Designing a minibinder for an ACT domain-containing protein

The target is an ACT domain-containing protein from Verrucomicrobiota.

Target sequence: MTVTEDVSKRRDFVRQFSVMMPNRVGAFSSLSNLLSRREIDVIGLSVQDSRDATVARLIVNDPDGAEELFMEQGIAYTLSELLVVKMKECGDLKKCLNKLYEAETNLDYAFSLMVQHQGHALLALFLEDCEFGASILNRAGLTVVYEDELLR

Starting binder sequence: DAALEAALDTFYRLLKIFLGNPELATSLYREVRSMKTAEEVEEVADEIIEEVREDLREANEGDEDDERYIEVVVGIFRNPLDVIALFLRQQE

Computed backbone of the complex, before any changes:
């Protein structure tokens, strides 16, 4: 099978799956086992508790496969885009936040991915406008990581 | 098992990146790594976060001490602690 790599894949932001799980023992293990059987790795995870459920925010290395799995299994999910930034130098996060603040772009939340890229930490940022955010950070000399760089 | 190790590695990496005190970073990592239950992590999480916050304030003395930046970093540290607790609870 011949697959042509092209530049258009560079513009896709990282997908986050928000999956609602019941608040019972083994719920996440069940989800994780389903993903593992499809050879889909969780490379970022954030959890939010609610009264009746836990919402898992997942980043995976095969988002198309995960979406197929969730639909086959009847697992409810929503998708969001994340702006992922590589932390190459000690002050990169402070510079990132200052530039976003100067541009009046609010950061809703952030979390670290569980994988590195060439020894550098990766931070996922939830913003209202990922394209605008990426423009700000790129002009500031920060490195934005796109989805195709995280696929297996 | 591999997922728990990844969360612990993430926590340690963040400590080494952001804390100004390497002895504190090692101490906090060893404390969390020694925990066997979600309850243990949940009971100390607030204290660990306050130690991180205080270290960040000291490392960012003067006009570089930005509470907004510090609160974002604190939130980033909170996440792997919550994830570690989740994985421990799933093993119970």

All structures and binding changes here are computed, with outcomes judged by a score rather than measured in the lab.

1. How does the starting binder respond to R13Y in helix 1 together with I76T in helix 4? Prediction: The variant is inferior by the score. Where R13 rests against target Q116, tyrosine also reaches G119, H120 and A121, hydrogen bonding to the backbones of G119 and A121. However, the smaller, polar T76 gives up isoleucine's packing on target A110 and L123, and binder Q90 loses its hydrogen bond to target S29. The lost hydrophobic packing may outweigh tyrosine's gains, but neither mutation is tested alone. The start remains the working design.

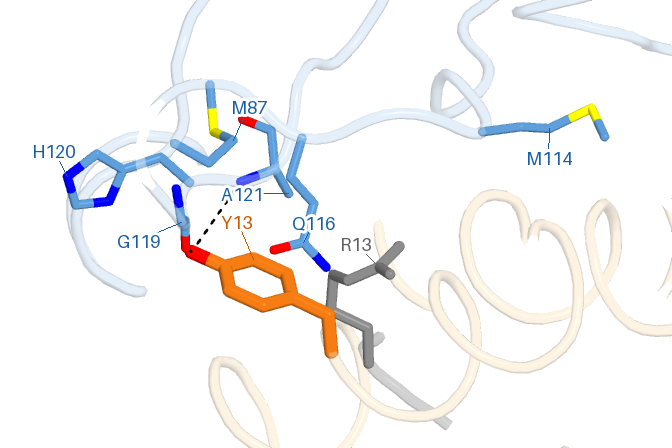
Binder mutation R13Y near target Q116, G119, H120 and A121, with the old side chain gray, the new one orange and target residues blue. Only one of the repeated predictions is pictured each time, with dashes for its possible hydrogen bonds; only those that persist from model to model count as bonds in the text.

2. What happens with I17L in helix 1 and F87E in helix 4? Prediction: The pair is predicted to be neutral and is not kept. Binder I17 only grazes target C90 and A121, whereas leucine settles against target M87. Glutamate at binder position 87 abandons most of phenylalanine's contact with target F28, L45 and M114, and the bond from binder Q90 to target S29 goes too. A gain at one site may be cancelling a loss at the other.

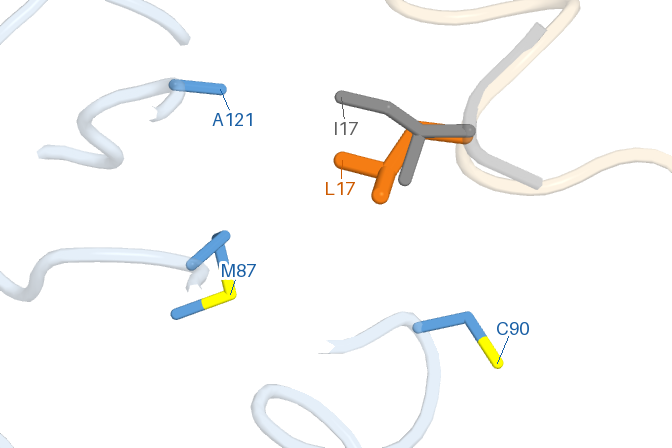
Binder mutation I17L near target M87, C90 and A121.

3. What is the effect of R68N in helix 4? Prediction: The score is about the same, so the working design stands. Arginine's long side chain lies against target Y101, while the shorter asparagine makes no lasting contact. That interaction appears to contribute little.

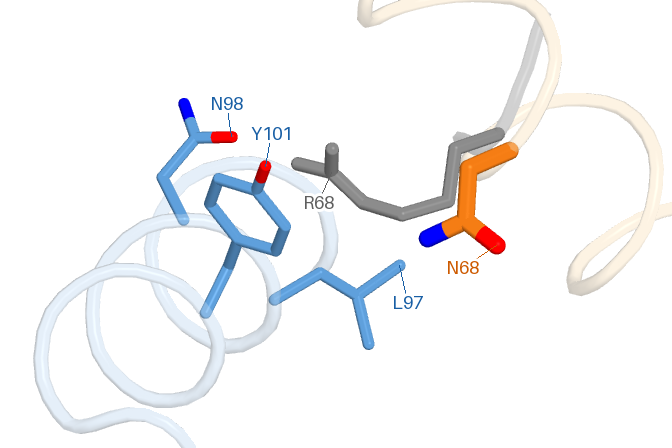
Binder mutation R68N near target L97, N98 and Y101.

4. How does G75E, also in helix 4, fare? Prediction: It is predicted to strengthen binding and becomes the working design. Glycine has no side chain to offer, but glutamate lies against target Y109 and hydrogen bonds to the backbone of target A110. These contacts, perhaps helped by glutamate's greater helix propensity, seem to outweigh the loss of two others: binder F87 with target M114, and the bond from binder Q90 to target S29.

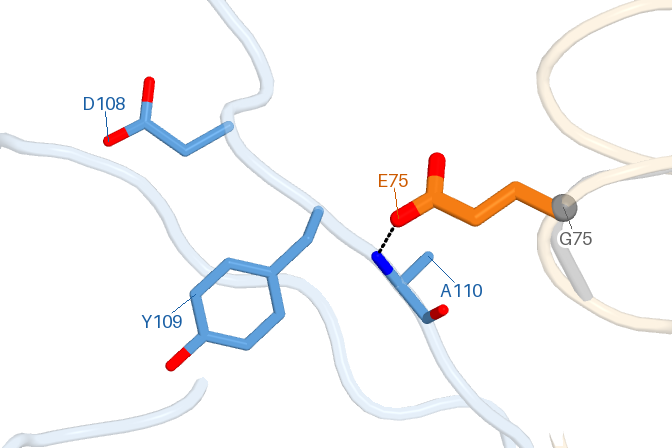
Binder mutation G75E near target D108, Y109 and A110.

5. What follows from combining I17M in helix 1 with E75N in helix 4? Prediction: This variant is predicted to weaken binding and is set aside. Methionine reaches target M87, where isoleucine only brushes target A121. Asparagine, shorter than glutamate and uncharged, keeps neither the contact with target Y109 nor the bond to the A110 backbone. That loss is a plausible cause, although the methionine could share responsibility.

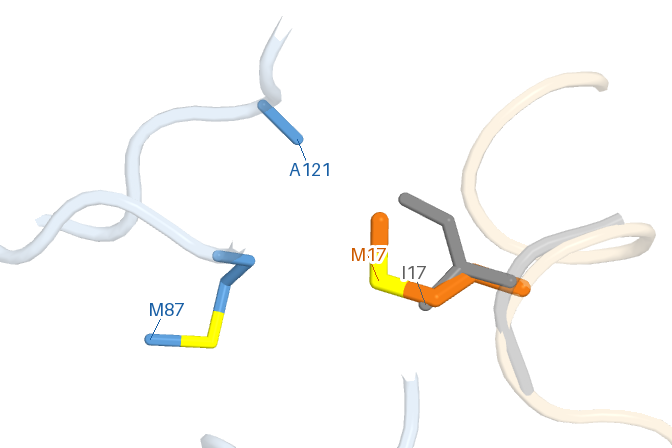
Binder mutation I17M near target M87 and A121.

6. What does L14A do in helix 1? Prediction: The mutation is predicted to be deleterious, so L14 stays. Leucine sits against S112 on a target strand, which alanine is too short to reach. Binder F87 regains target M114, but binder E75 and I76 both lose their hold on target A110. The leucine's bulk may therefore help seat helix 4 as well as making its own contact.

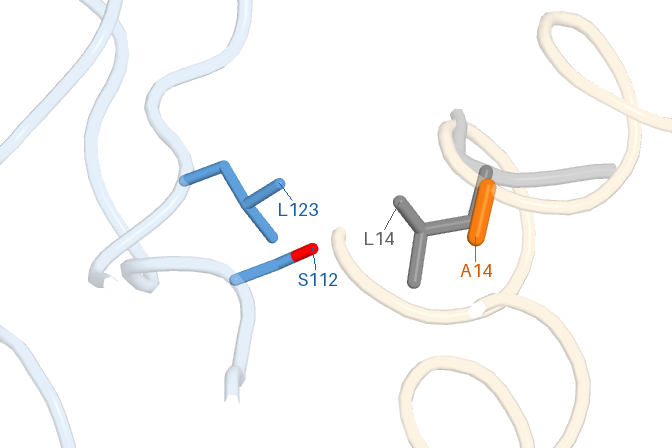
Binder mutation L14A near target S112 and L123.

7. How does N79Q in helix 4 compare with the working design? Prediction: It is inferior by the score and is dropped. Binder N79 hydrogen bonds to the backbone of target L45 and to S46, while nestling against S46 and F111. Glutamine retains only the F111 contact. Binder E75 also loses its bond to target A110, and binder Q90 leaves target F28. Hydrogen bonds demand precise geometry, and one extra methylene probably puts the amide out of position.

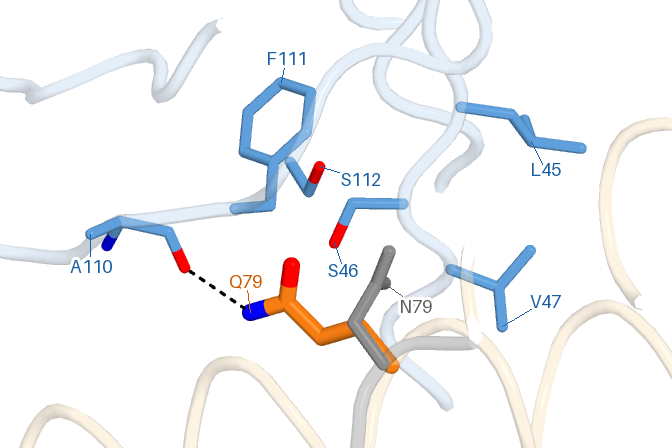
Binder mutation N79Q near target L45, S46 and F111.

8. What comes of Y69A and E75Y, both in helix 4? Prediction: Together they are predicted to impair binding severely, and neither is kept. Binder Y69 spreads across L93, K94 and L97 on a target helix, whereas alanine scarcely reaches L97. Tyrosine at position 75 still meets target Y109 but lacks glutamate's bond to the A110 backbone. Binder V72 also parts from target L107. Stripping the ring from a largely hydrophobic patch is likely costly, though its share cannot be separated here.

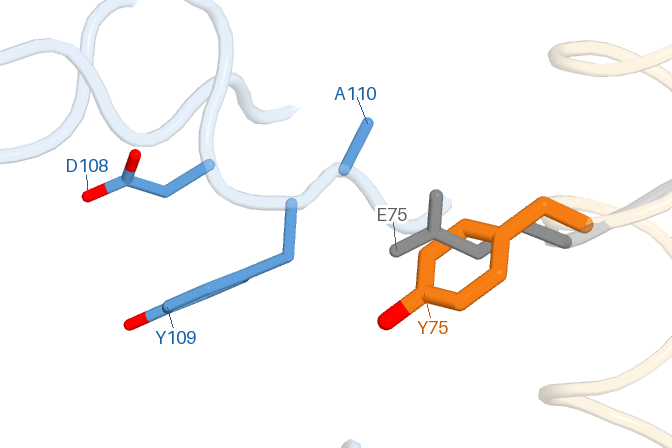
Binder mutation E75Y near target D108, Y109 and A110.

9. What if I17L in helix 1 is paired with D65G in helix 4? Prediction: The variant is superior by the score, and both mutations join the working design. In place of isoleucine's glancing contact with target A121, leucine fits against target M87, E89 and C90. It branches farther from the backbone, which may suit this surface. Neither aspartate nor glycine at binder position 65 steadily touches the target, so leucine offers the visible explanation, but an indirect contribution from glycine remains possible.

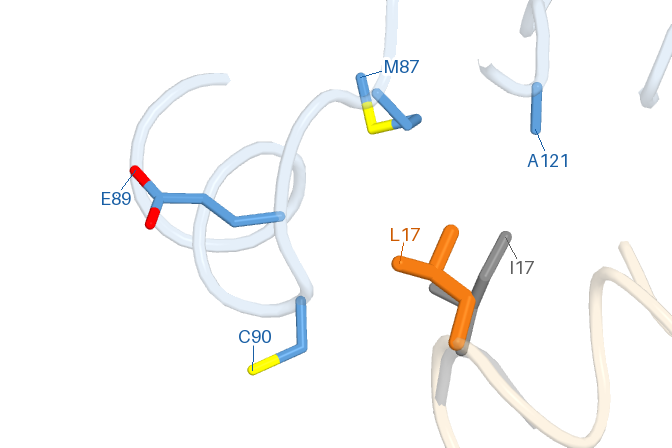
Binder mutation I17L near target M87, E89, C90 and A121.

10. What is the outcome of L86W in helix 4? Prediction: Binding is predicted to weaken sharply, and L86 is retained. Leucine rests on target F28, while tryptophan also reaches M21, V47 and T54. Elsewhere, binder A6 and R13 gain contacts with target M114, and binder Q90 bonds to the backbone of target G26. Meanwhile, binder R13, L17 and Q90 lose target A121, E89 and S29, respectively. Such scattered changes suggest that the bulky ring shifts the whole binder, so added contacts need not mean a better fit.

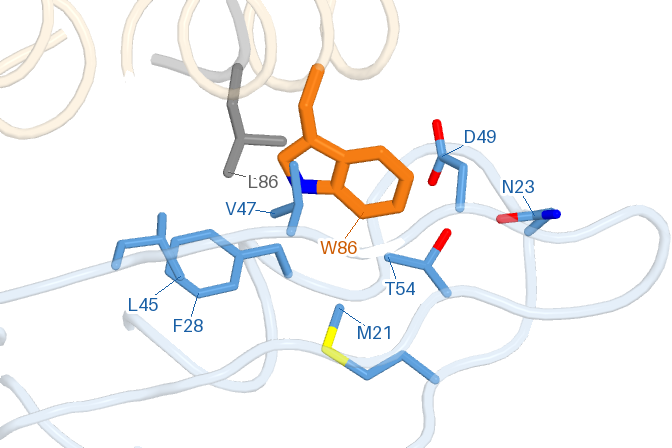
Binder mutation L86W near target M21, F28, V47 and T54.

11. How do R13G in helix 1 and D82G in helix 4 affect the design? Prediction: They are predicted to impair binding and are not carried forward. Binder R13 lies along target Q116 and A121, and binder D82 lightly touches target V47. The glycines preserve none of this. Lost arginine packing could explain the result, as could glycine's tendency to destabilize helices.

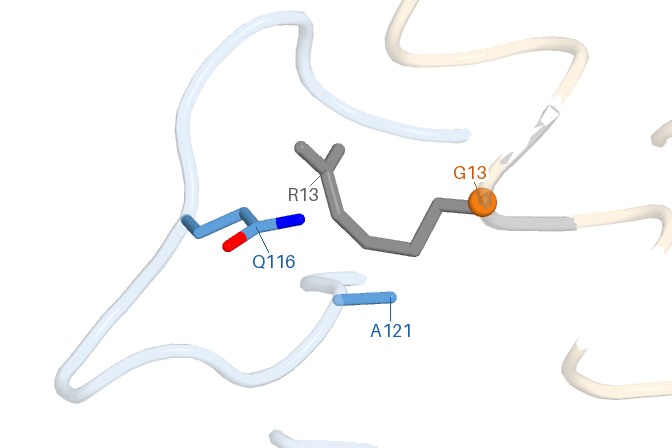
Binder mutation R13G near target Q116 and A121.

12. What about R13K in helix 1 with L86Y in helix 4? Prediction: This variant is far inferior by the score, leaving the working design unchanged. Lysine keeps arginine's charge and its contact with target Q116, but misses A121. Tyrosine, like leucine, meets target F28. Binder L17 loses target E89 and binder Q90 loses target S29, just as with L86W. The repeated pattern suggests that position 86 accommodates large rings poorly, although lysine may add to the cost.

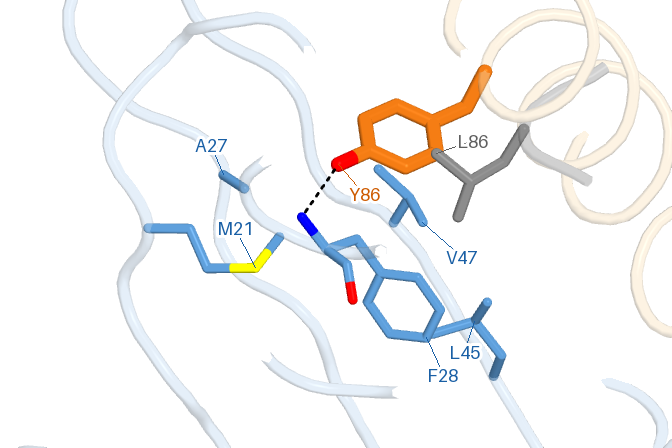
Binder mutation L86Y near target M21, F28, L45 and V47.

13. Where does A6V in helix 1 lead? Prediction: It is predicted to be deleterious, so alanine stays. Valine presses against target M114, which alanine only skims, but binder R13 loses target A121. The larger, beta-branched side chain may nudge helix 1 out of place or suit the helix less well. The contacts alone do not settle the cause.

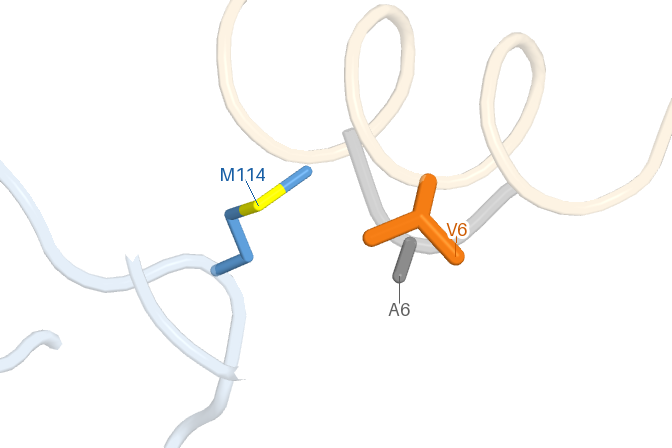
Binder mutation A6V near target M114.

14. What results from E75G and Q90V, both in helix 4? Prediction: The combination is predicted to be neutral and is not adopted. Glycine gives up glutamate's contacts with target Y109 and A110. Valine only brushes target V25, F28 and S29, whereas glutamine lies against the latter two. Since G75E was favorable alone, the contacts do not explain this result. Valine may compensate in some way, or glutamate may matter less now that L17 and G65 are present.

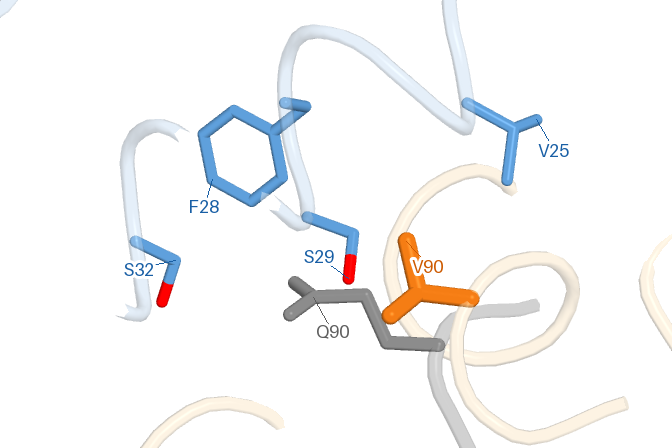
Binder mutation Q90V near target V25, F28, S29 and S32.

15. How does the binder fare with E61P in a loop and F87Y in helix 4? Prediction: The pair is predicted to improve binding, and both mutations enter the working design. Position 61 has no consistent target contact as either glutamate or proline. Tyrosine preserves phenylalanine's packing on target F28 and L45, though not on M114. No new contact accounts for the gain. Proline might stiffen the loop, or tyrosine's hydroxyl might suit a partly exposed site, but neither can be credited separately.

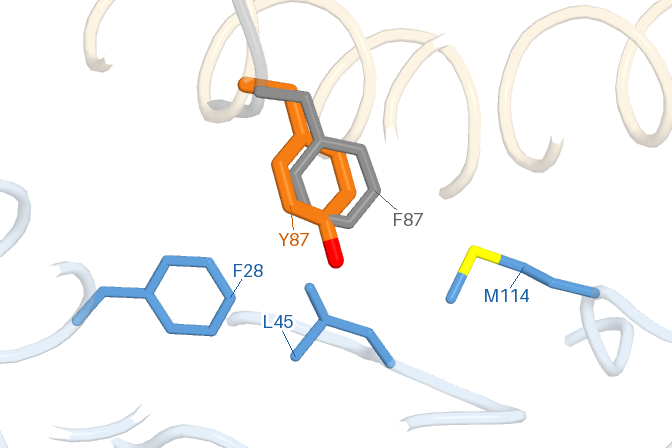
Binder mutation F87Y near target F28, L45 and M114.

16. What is the effect of E47D in helix 3 alongside Y69H in helix 4? Prediction: The variant is inferior by the score and is discarded. Neither acidic residue at binder position 47 engages the target. Histidine keeps tyrosine's contacts with target L93 and K94 but loses L97. Binder F18 also leaves target C90, and binder N60 loses its hydrogen bond to target K94. All the lost contacts lie along one target helix, pointing toward position 69.

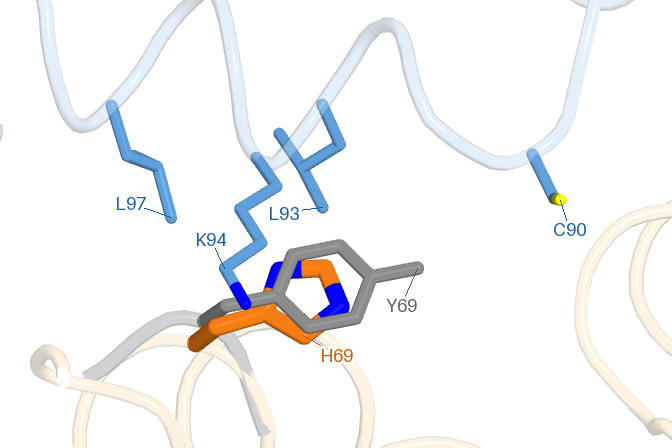
Binder mutation Y69H near target C90, L93, K94 and L97.

17. What does Y69H do by itself? Prediction: It too is predicted to weaken binding, so Y69 remains. The same contacts with target L97, C90 and K94 disappear, and a new one between binder A6 and target M114 does not make up for them. Histidine is thus unfavorable even without E47D. Its smaller, more polar ring probably covers the target's leucines less well, consistent with the Y69A variant.

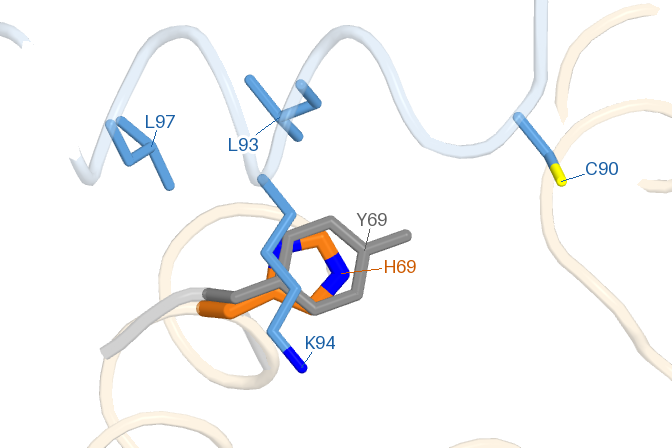
Binder mutation Y69H, made alone, near target C90, L93, K94 and L97.

18. How do L14I in helix 1 and R89S in helix 4 perform together? Prediction: The score hardly changes, and the working design is kept. Isoleucine touches target S112 more lightly than leucine does, and serine retains only a trace of arginine's contact with target V25. Binder L86 gains a contact with target R24. Compared with L14A, this suggests that position 14 tolerates a different shape if hydrophobic bulk is preserved.

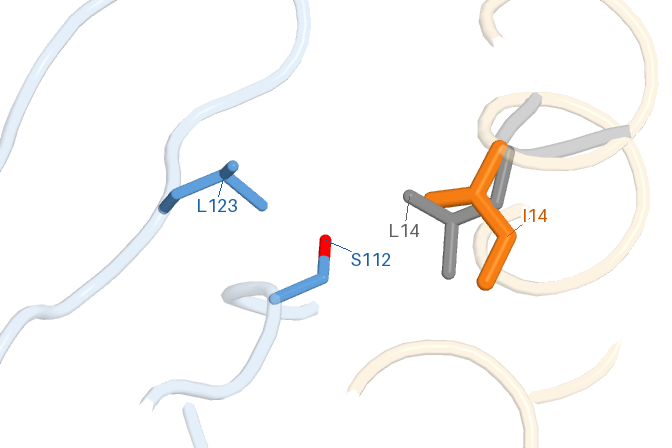
Binder mutation L14I near target S112 and L123.

The best design overall is variant 15, which carries I17L, E61P, D65G, G75E and F87Y. It is far superior to the start by the score, and its interface is predicted with confidence.

Final binder sequence: DAALEAALDTFYRLLKLFLGNPELATSLYREVRSMKTAEEVEEVADEIIEEVREDLREANPGDEGDERYIEVVVEIFRNPLDVIALYLRQQE

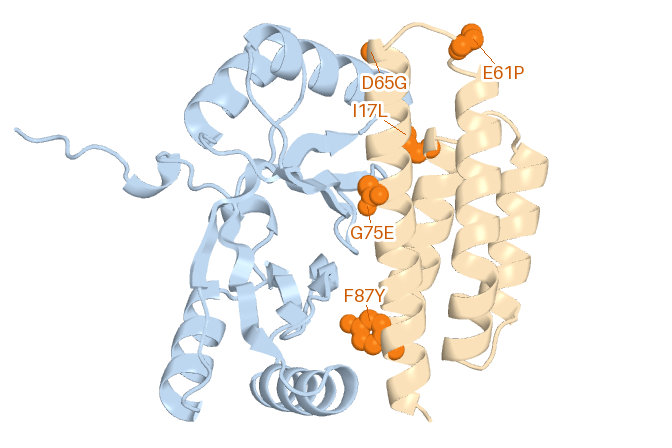
The final complex, with the target pale blue, the binder pale orange and side chains that differ from the start shown as orange spheres.

For this target, the predictions favor a binder whose helix 4 carries most of the interface, with hydrophobic side chains flanking a precise polar contact. Position 69 favors tyrosine over target L93, K94 and L97, supported by binder V72 on target L97 and L107 and binder I76 on target A110 and L123. Position 79 favors asparagine, which bonds to target S46 and the L45 backbone. Beyond it, binder V83, L86 and Y87 cover target L45 and F28, with leucine apparently the appropriate size at 86. Glutamate at 75 is favorable when introduced, but its benefit may depend on context, and its contacts are not among those of the final model.

On helix 1, the predictions favor arginine at 13 against target Q116 and A121, a bulky aliphatic residue at 14 against target S112, and probably leucine at 17 against target M87, E89 and C90. Binder F18 adds packing on target C90 and L93, while target K94 takes a hydrogen bond from binder N60 and a salt bridge from binder D66. Binder position 68 appears tolerant, as do 89 and 90, though those two are changed only in pairs.

The predictions argue against shrinking binder positions 14 or 69, lengthening N79, placing large rings at 86 or enlarging A6 to valine. They also caution against making I76 polar or introducing glycines at 13 and 82, with less certainty because those mutations come in combinations. Throughout, extra contacts appear useful only when the central packing and hydrogen bonds stay in place.